# An Antibody Interface with a STAS/SEC14 Domain-Containing Protein

The target is a STAS/SEC14 domain-containing protein from Alphaproteobacteria: MLTIIPESDAVIAFEIDGRIDKDDVERVIAVVDTKLTERPGALSILVIVREVGMFTPAAIARDLQYSLGRFRDLSRFRRVAVVTDKSWVRSLVGLQDLAMPLVDIKAFALADDDIARLWVKNGNPAATF

The starting binder is an antibody Fv: VH: EVQLVESGGGLVQPGGSLRLSCAASGFDIRYANIHWVRQAPGKGLEWVASINSLFRYISYADSVKGRFTISADTSKNTAYLQMNSLRAEDTAVYYCARFPVPALDYWGQGTLVTVSS VL: DIQMTQSPSSLSASVGDRVTITCRASQSIDDFLAWYQQKPGKAPKLLIYSTSTLQSGVPSRFSGSRSGTDFTLTISSLQPEDFATYYCQQVDTDPLTFGQGTKVEIK

Computed backbone of the complex, before any changes:
Amino acid sequence: MLTIIPESDAVIAFEIDGRIDKDDVERVIAVVDTKLTERPGALSILVIVREVGMFTPAAIARDLQYSLGRFRDLSRFRRVAVVTDKSWVRSLVGLQDLAMPLVDIKAFALADDDIARLWVKNGNPAATF
Amino acid sequence: EVQLVESGGGLVQPGGSLRLSCAASGFDIRYANIHWVRQAPGKGLEWVASINSLFRYISYADSVKGRFTISADTSKNTAYLQMNSLRAEDTAVYYCARFPVPALDYWGQGTLVTVSS
Amino acid sequence: DIQMTQSPSSLSASVGDRVTITCRASQSIDDFLAWYQQKPGKAPKLLIYSTSTLQSGVPSRFSGSRSGTDFTLTISSLQPEDFATYYCQQVDTDPLTFGQGTKVEIK
Repeated sequence: MLTIIPESDAVIAFEIDGRIDKDDVERVIAVVDTKLTERPGALSILVIVREVGMFTPAAIARDLQYSLGRFRDLSRFRRVAVVTDKSWVRSLVGLQDLAMPLVDIKAFALADDDIARLWVKNGNPAATF
Repeated sequence: EVQLVESGGGLVQPGGSLRLSCAASGFDIRYANIHWVRQAPGKGLEWVASINSLFRYISYADSVKGRFTISADTSKNTAYLQMNSLRAEDTAVYYCARFPVPALDYWGQGTLVTVSS
Repeated sequence: DIQMTQSPSSLSASVGDRVTITCRASQSIDDFLAWYQQKPGKAPKLLIYSTSTLQSGVPSRFSGSRSGTDFTLTISSLQPEDFATYYCQQVDTDPLTFGQGTKVEIK
């Protein structure tokens, strides 16, 4: 199940906890399209992954690449925070093939949710690692 | 051809330090997960630490948190494991391996760390 | 942490035998399980990932399956080169955890 989380005008936040279907993906796309239309500034994404349903890593990577191809104006994204304890989420094949210049991607453990929220909202990365 | 080569193992006294290196070739570690796995003599496999340079994410086993530091130099295509405050139970062969699909598909030959008085 | 309980800890078998090794996860890990083979003095070698997908170059006598949180490695007809120690690993959730290993010995 995918839940859209209220966060801010510039941050699109959602949580994945279980099976996602096509309708869930379309809801996220619609929220993104609305924010792109309503404002000209940069957008950031916060995604919390607690559980994912019965999908293979390859199928998830393919569905992610397809979904990202559905978004217009990908250059408007500044930061993506991925909050998860799922080890394989960070191993998704094909993410290096995405041409997303200027997108700053960072992962966080579930215990670091508050840090992830601050990072994606503030837009000011400290030195990493 | 994908290869991983560990180095830096040896004999060290308790409380001492060592730095292990994992030199990768045939792939770019910027886009891969590098893991350290150890095996004490006659024992099973134990995951130690991982680093993902794309997501800038590092994780440690509880048994080594605060003592070991994993890092990567992407310009040298090399990962490192700095091991401090070494204990006898850290005696093991240390392997580095990569994690591109959810499994450790290529492993180095291993490097032996012996912690003994 | 997810505990992986592997059984048996050792077994003796003859060439040509069907061998079954079981690994149980303490919670759901979906299909995020790998099997490794290790011979003495060598690094582990990946056999199977995603429960049932054979790594390139692995003979078809190896297979993997799942029922709920119970995972099975099967060797349909044991060969002399299959005498080794086998490990399962869950790769779903941090920290990654291995089973204790199963030593397959010549009877």

The site spans a helical surface around target W88, R90 and S91, the preceding D85–K86 loop, the D104–F108 strand and nearby P57. Heavy-chain loops meet the strand and helix, while light-chain loops cover the target loop and W88. Numbering is sequential along each chain. All structures and binding outcomes are computational estimates, and none has been measured. Each mutant is built on, and compared with, the current lead.

## The strand and the adjoining helix

Heavy-chain Y57F+P100L with light-chain F32D+T93S greatly reduces predicted binding, so the starting design stays. The mutant cannot be placed reliably on the target. One plausible liability is light-chain D32, which puts a charge where an aromatic ring lay against target P57 and W88.

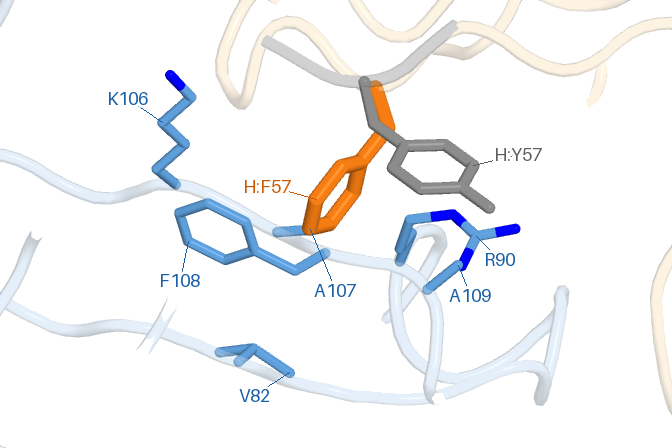
Heavy-chain Y57F is overlaid on the earlier pose near target R90, A107 and F108, with the old side chain gray, the new orange and the target blue. Only one of the repeated predictions is pictured each time, with dashes for its possible hydrogen bonds; a bond that most other predictions lack is treated as absent in the text.

Heavy-chain N33D+F55L with light-chain T93N improves predicted binding and becomes the current lead. Heavy-chain L55 trades target V82 and L95 for V93 and G94, keeping R90, I105 and the backbone hydrogen bond to A107. The other two changes preserve their hydrogen bonds. The smaller leucine may fit better between helix and strand, although its contribution is not isolated.

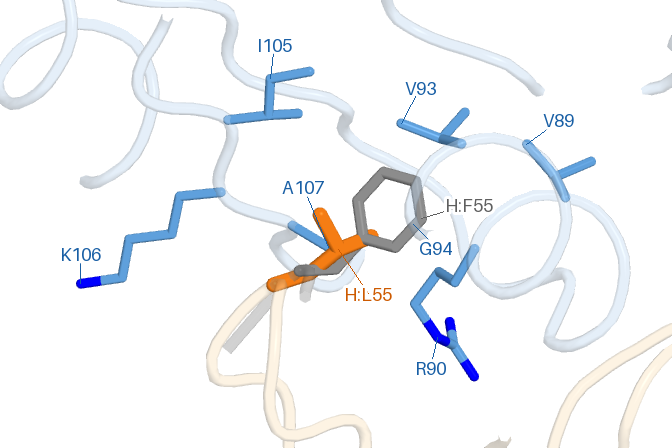
Heavy-chain F55L is shown with target R90, V93, G94, I105 and A107.

With heavy-chain A32Y+I58T+P100E, predicted binding is essentially unchanged, and the changes are not kept. None of the new side chains engages the target steadily, and their predecessors offered little contact to lose.

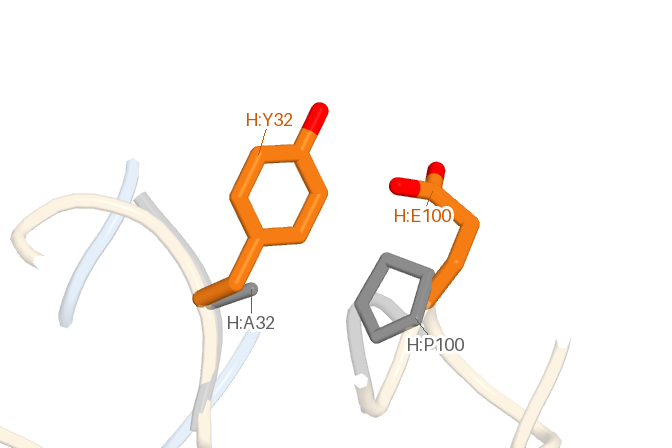
Heavy-chain P100E+A32Y is shown with no target residue near enough to draw.

## The loop before the helix

Light-chain N93T+D94S lowers predicted affinity and is set aside. Threonine preserves the asparagine's contacts, but serine replaces a salt bridge to target R90 with a hydrogen bond and loses the backbone bond to target D85. These losses probably outweigh any relief of repulsion between the two aspartates.

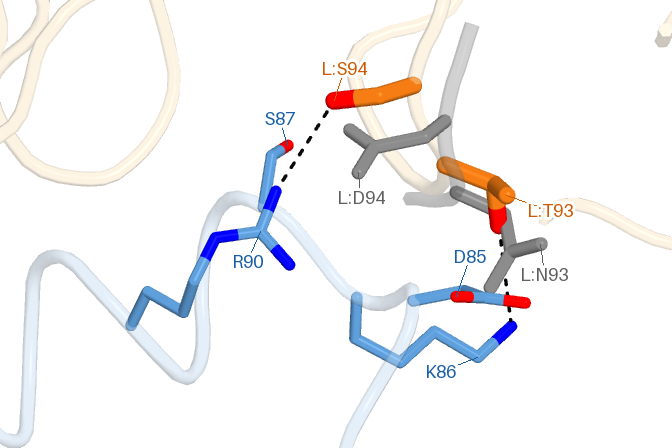
Light-chain N93T+D94S appears beside target D85, K86, S87 and R90.

Light-chain F32D+N93D+D94S brings a large predicted loss and is discarded. No dependable bound arrangement emerges. The mutant removes both the ring facing target W88 and the charge paired with target R90, and either could matter.

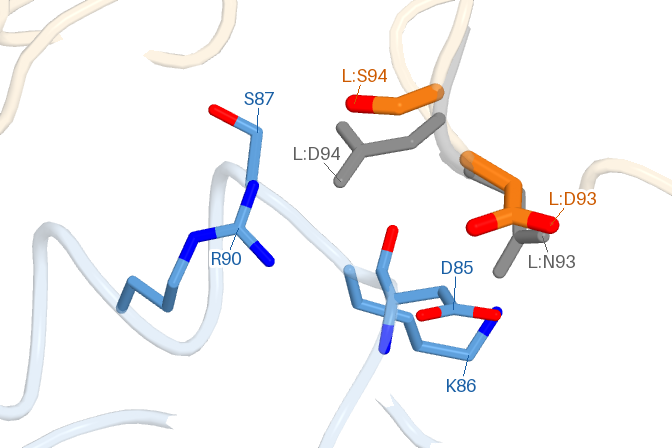
Light-chain N93D+D94S is overlaid on the earlier pose beside target D85, K86, S87 and R90.

## The heavy-chain face

Predicted affinity is higher for heavy-chain R30F+P100E, which becomes the current lead. Where proline only grazed target S91, glutamate rests against target L95, presumably through its methylene groups. Heavy-chain F30, like the arginine before it, makes no lasting contact. Since P100E also appears in the earlier neutral mutant, the contacts do not fully explain the gain.

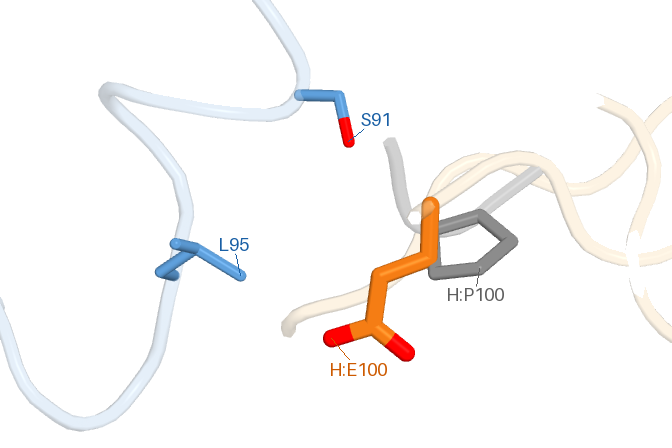
Heavy-chain P100E is shown with target S91 and L95.

The heavy-chain L55F+Y57F mutant is a far poorer predicted binder and is dropped. Heavy-chain F55 again reaches target V82 and L95 instead of V93, while heavy-chain L54 loses target G94 and I105. Heavy-chain F57 keeps the tyrosine's packing partners. Added bulk at the first position, the missing hydroxyl at the second, or both may be responsible.

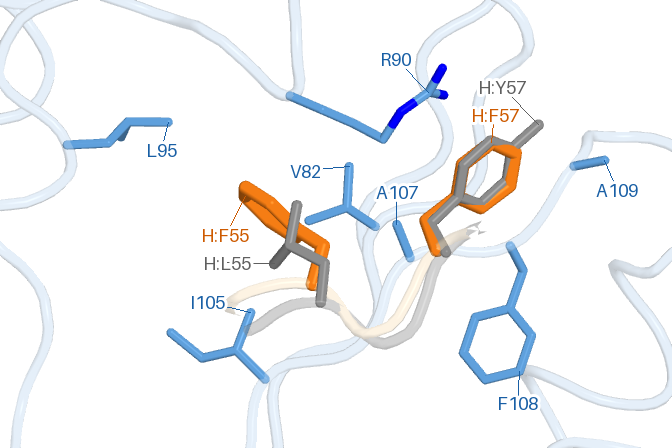
Heavy-chain L55F+Y57F appears with target V82, R90, L95, A107 and F108.

Heavy-chain D33N+R56K+Y57R with light-chain D30N sharply reduces predicted binding and is not adopted. Its placement is uncertain. In the current lead, heavy-chain R56 forms a salt bridge with target D104 and a hydrogen bond to the I105 backbone, which lysine may not reproduce. Heavy-chain R57 could also repel target R90.

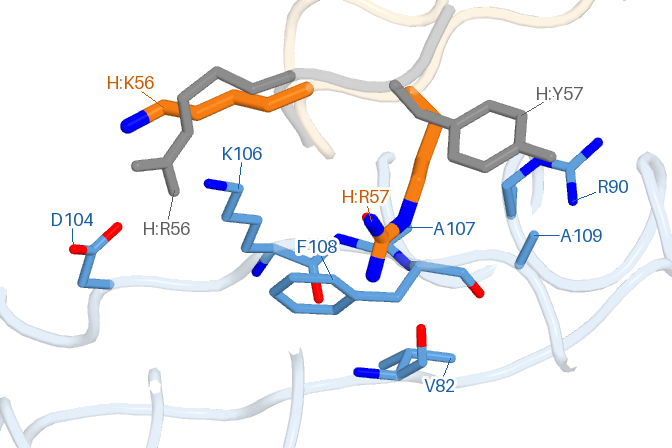
Heavy-chain R56K+Y57R is overlaid on the earlier pose near target R90, D104, K106 and F108.

Heavy-chain Y31F+Y57F gives a predicted loss, leaving the current lead in place. Heavy-chain F31 gives up target Q96 and merely brushes G94, whereas heavy-chain F57 retains its neighbours. Both changes remove only a hydroxyl, suggesting that at least one of these groups is useful.

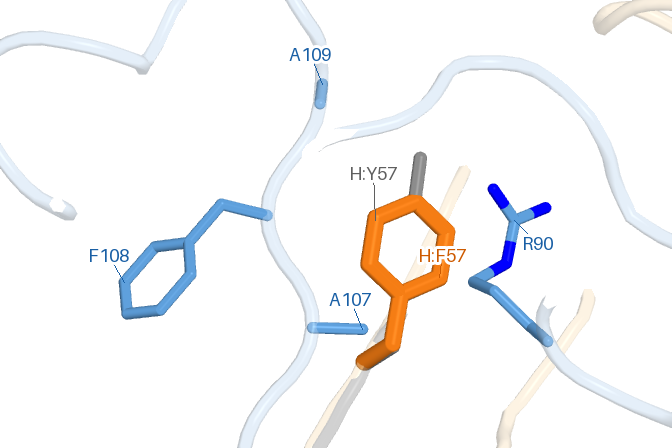
Heavy-chain Y57F is shown against target R90, A107, F108 and A109.

## The P57–W88 patch and its surroundings

Heavy-chain L104F with light-chain F32Y leaves predicted binding about level and is not retained. The tyrosine keeps target P57 and W88 and adds a hydrogen bond to the target F55 backbone, while the heavy-chain position stays out of steady contact. An extra hydrogen bond need not bring a net benefit.

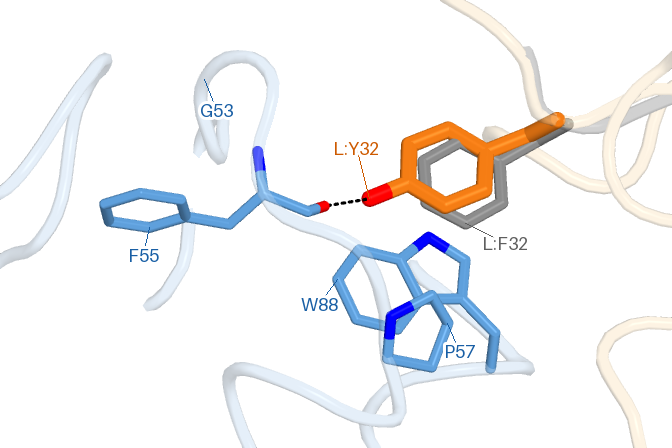
Light-chain F32Y appears with target G53, F55, P57 and W88.

Heavy-chain A32Y+P102T with light-chain F32Y+T51A yields a predicted gain and becomes the current lead. Heavy-chain Y32 now reaches target L95, and heavy-chain V101 and light-chain D92 gain backbone hydrogen bonds to target S91 and S87, respectively. Heavy-chain T102 loosens contact with target P57, light-chain Y32 keeps its patch, and light-chain A51 makes no steady contact. Both tyrosines appear separately in neutral mutants, so the benefit may depend on the combination.

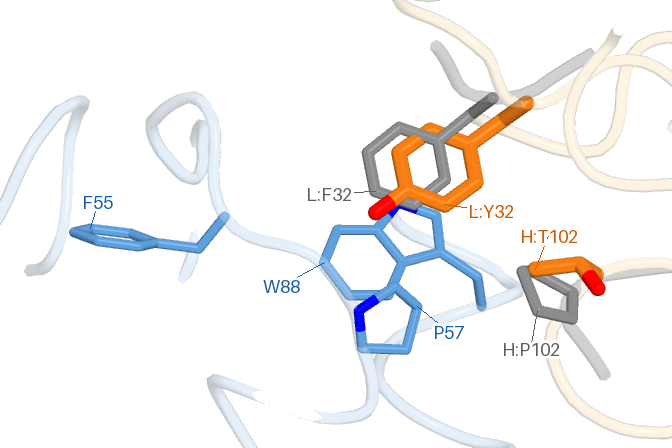
Light-chain F32Y and heavy-chain P102T are shown near target F55, P57 and W88.

For heavy-chain L55F+Y57F with light-chain Y32D+N93S, predicted affinity is much lower, and the current lead stands. No trustworthy complex is obtained. The heavy-chain pair has already proved unfavorable in the predictions, and aspartate probably suits the nonpolar target P57–W88 patch poorly.

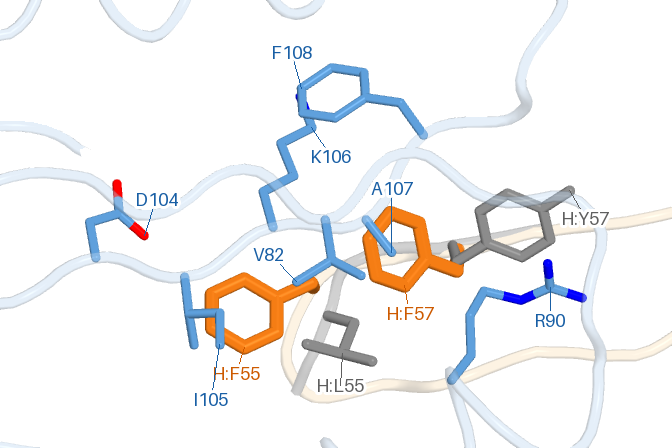
Heavy-chain L55F+Y57F is overlaid on the earlier pose near target R90, I105, A107 and F108.

## The helix around S91

Heavy-chain Y31L+F99I+V101R with light-chain V91L causes a large predicted loss and is rejected. Heavy-chain V101 had touched target P57, S91 and L92, but arginine holds none of them. Heavy-chain I99 only skims target S91, where phenylalanine covered S87 and S91. New contacts from the two leucines to target Q96 and S87 apparently cannot offset the lost packing.

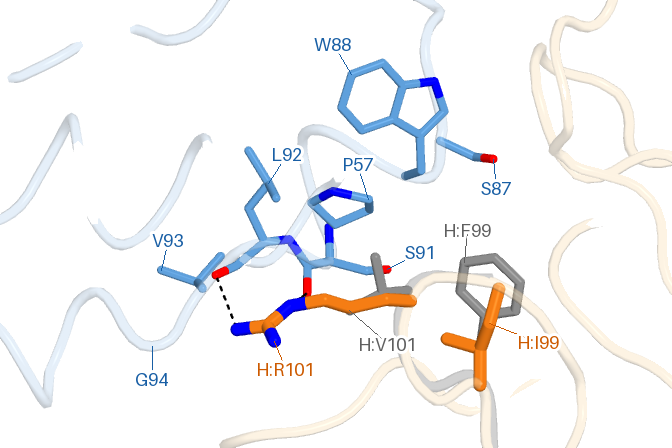
Heavy-chain F99I+V101R appears with target P57, S87, W88, S91 and L92.

Predicted binding is reduced by heavy-chain D33E+N52G with light-chain Y32F+L96M, so these changes are dropped. Heavy-chain E33 exchanges packing against target S91 for a salt bridge to R90, and heavy-chain G52 loses a marginal contact. Light-chain F32 keeps target W88 but loses P57. Light-chain M96 still meets target S87, although light-chain D94 loses its hydrogen bond there. The new salt bridge seems insufficient compensation.

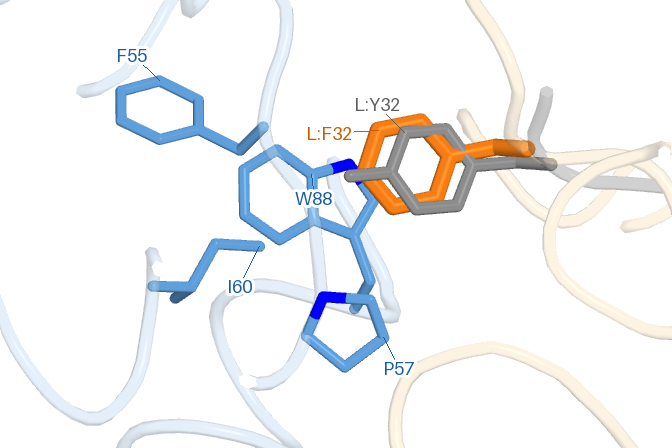
Light-chain Y32F is shown with target F55, P57, I60 and W88.

## The groove between helix and strand

Heavy-chain Y32K+L55V+Y57V makes a much poorer predicted binder and is set aside. Lysine loses target L95. Heavy-chain V55 gains target K106 but gives up R90 and I105, and heavy-chain V57 loses target F108 and A109. The backbone bond to target A107 survives, suggesting that the valines are positioned well but too short.

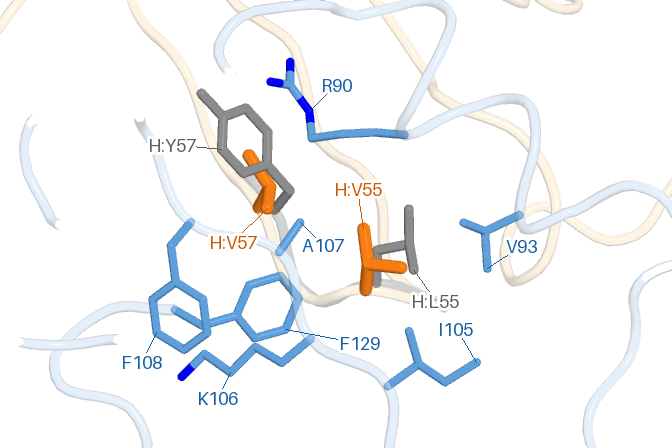
Heavy-chain L55V+Y57V appears with target R90, V93, K106, A107 and F108.

Heavy-chain L55I+E100P with light-chain Y32F lowers predicted affinity and is not carried forward. Isoleucine loses target V93 and I105, proline makes only glancing contact with target S91 and L95, and phenylalanine preserves the tyrosine's packing. Branching close to the backbone may suit this groove less well, though losing the glutamate could also contribute.

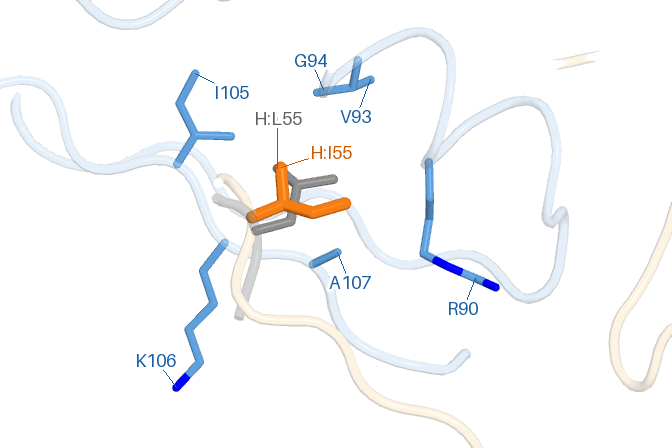
Heavy-chain L55I is shown with target R90, V93, I105 and A107.

With heavy-chain D33H+L55R+Y57E and light-chain Y32R, predicted binding is greatly reduced, and the current lead remains. The modelling settles on no reliable orientation. Charged groups replace leucine and aromatic packing residues and are probably costly to bury.

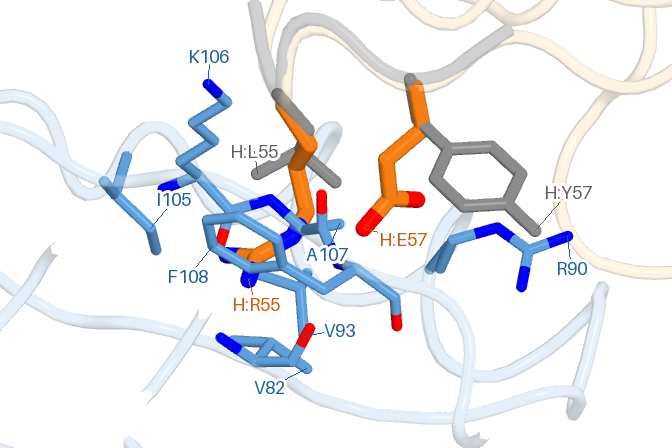
Heavy-chain L55R+Y57E is overlaid on the earlier pose near target R90, V93, I105 and A107.

## The interface as a whole

The best design carries heavy-chain R30F+A32Y+N33D+F55L+P100E+P102T and light-chain F32Y+T51A+T93N. It is a far better predicted binder than the starting Fv, with a confidently modelled interface.

Its sequence is: VH: EVQLVESGGGLVQPGGSLRLSCAASGFDIFYYDIHWVRQAPGKGLEWVASINSLLRYISYADSVKGRFTISADTSKNTAYLQMNSLRAEDTAVYYCARFEVTALDYWGQGTLVTVSS VL: DIQMTQSPSSLSASVGDRVTITCRASQSIDDYLAWYQQKPGKAPKLLIYSASTLQSGVPSRFSGSRSGTDFTLTISSLQPEDFATYYCQQVDNDPLTFGQGTKVEIK

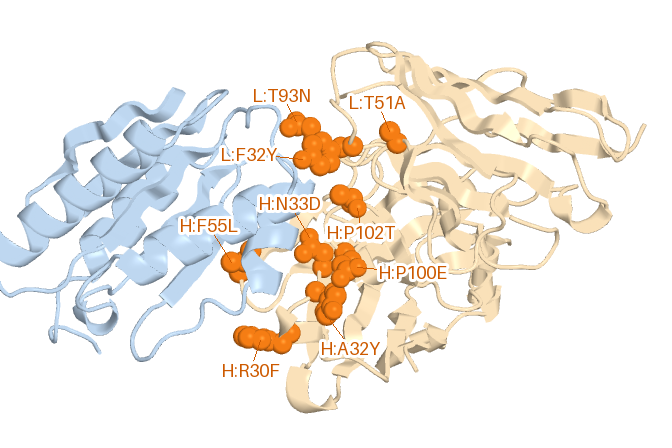
The final complex shows the target in pale blue and the binder in pale orange, with side chains that differ from the start as orange spheres.

Because every mutant combines changes, preferences at single positions remain inferences. Along the target strand, the predictions favor heavy-chain L55 against target V93 and I105, heavy-chain R56 paired with target D104, and heavy-chain Y57 across target R90 and F108. On the helix, they favor nonpolar heavy-chain F99 and V101 and a short heavy-chain D33 around target S91, with heavy-chain Y32 and E100 against target L95.

Among light-chain positions, they favor an aromatic ring at 32 for target P57 and W88, and aspartates at 92 and 94 for target K86 and R90. They disfavor charges in place of the main packing residues, bulkier or β-branched replacements for heavy-chain L55, and combinations that remove heavy-chain Y57 or light-chain D94.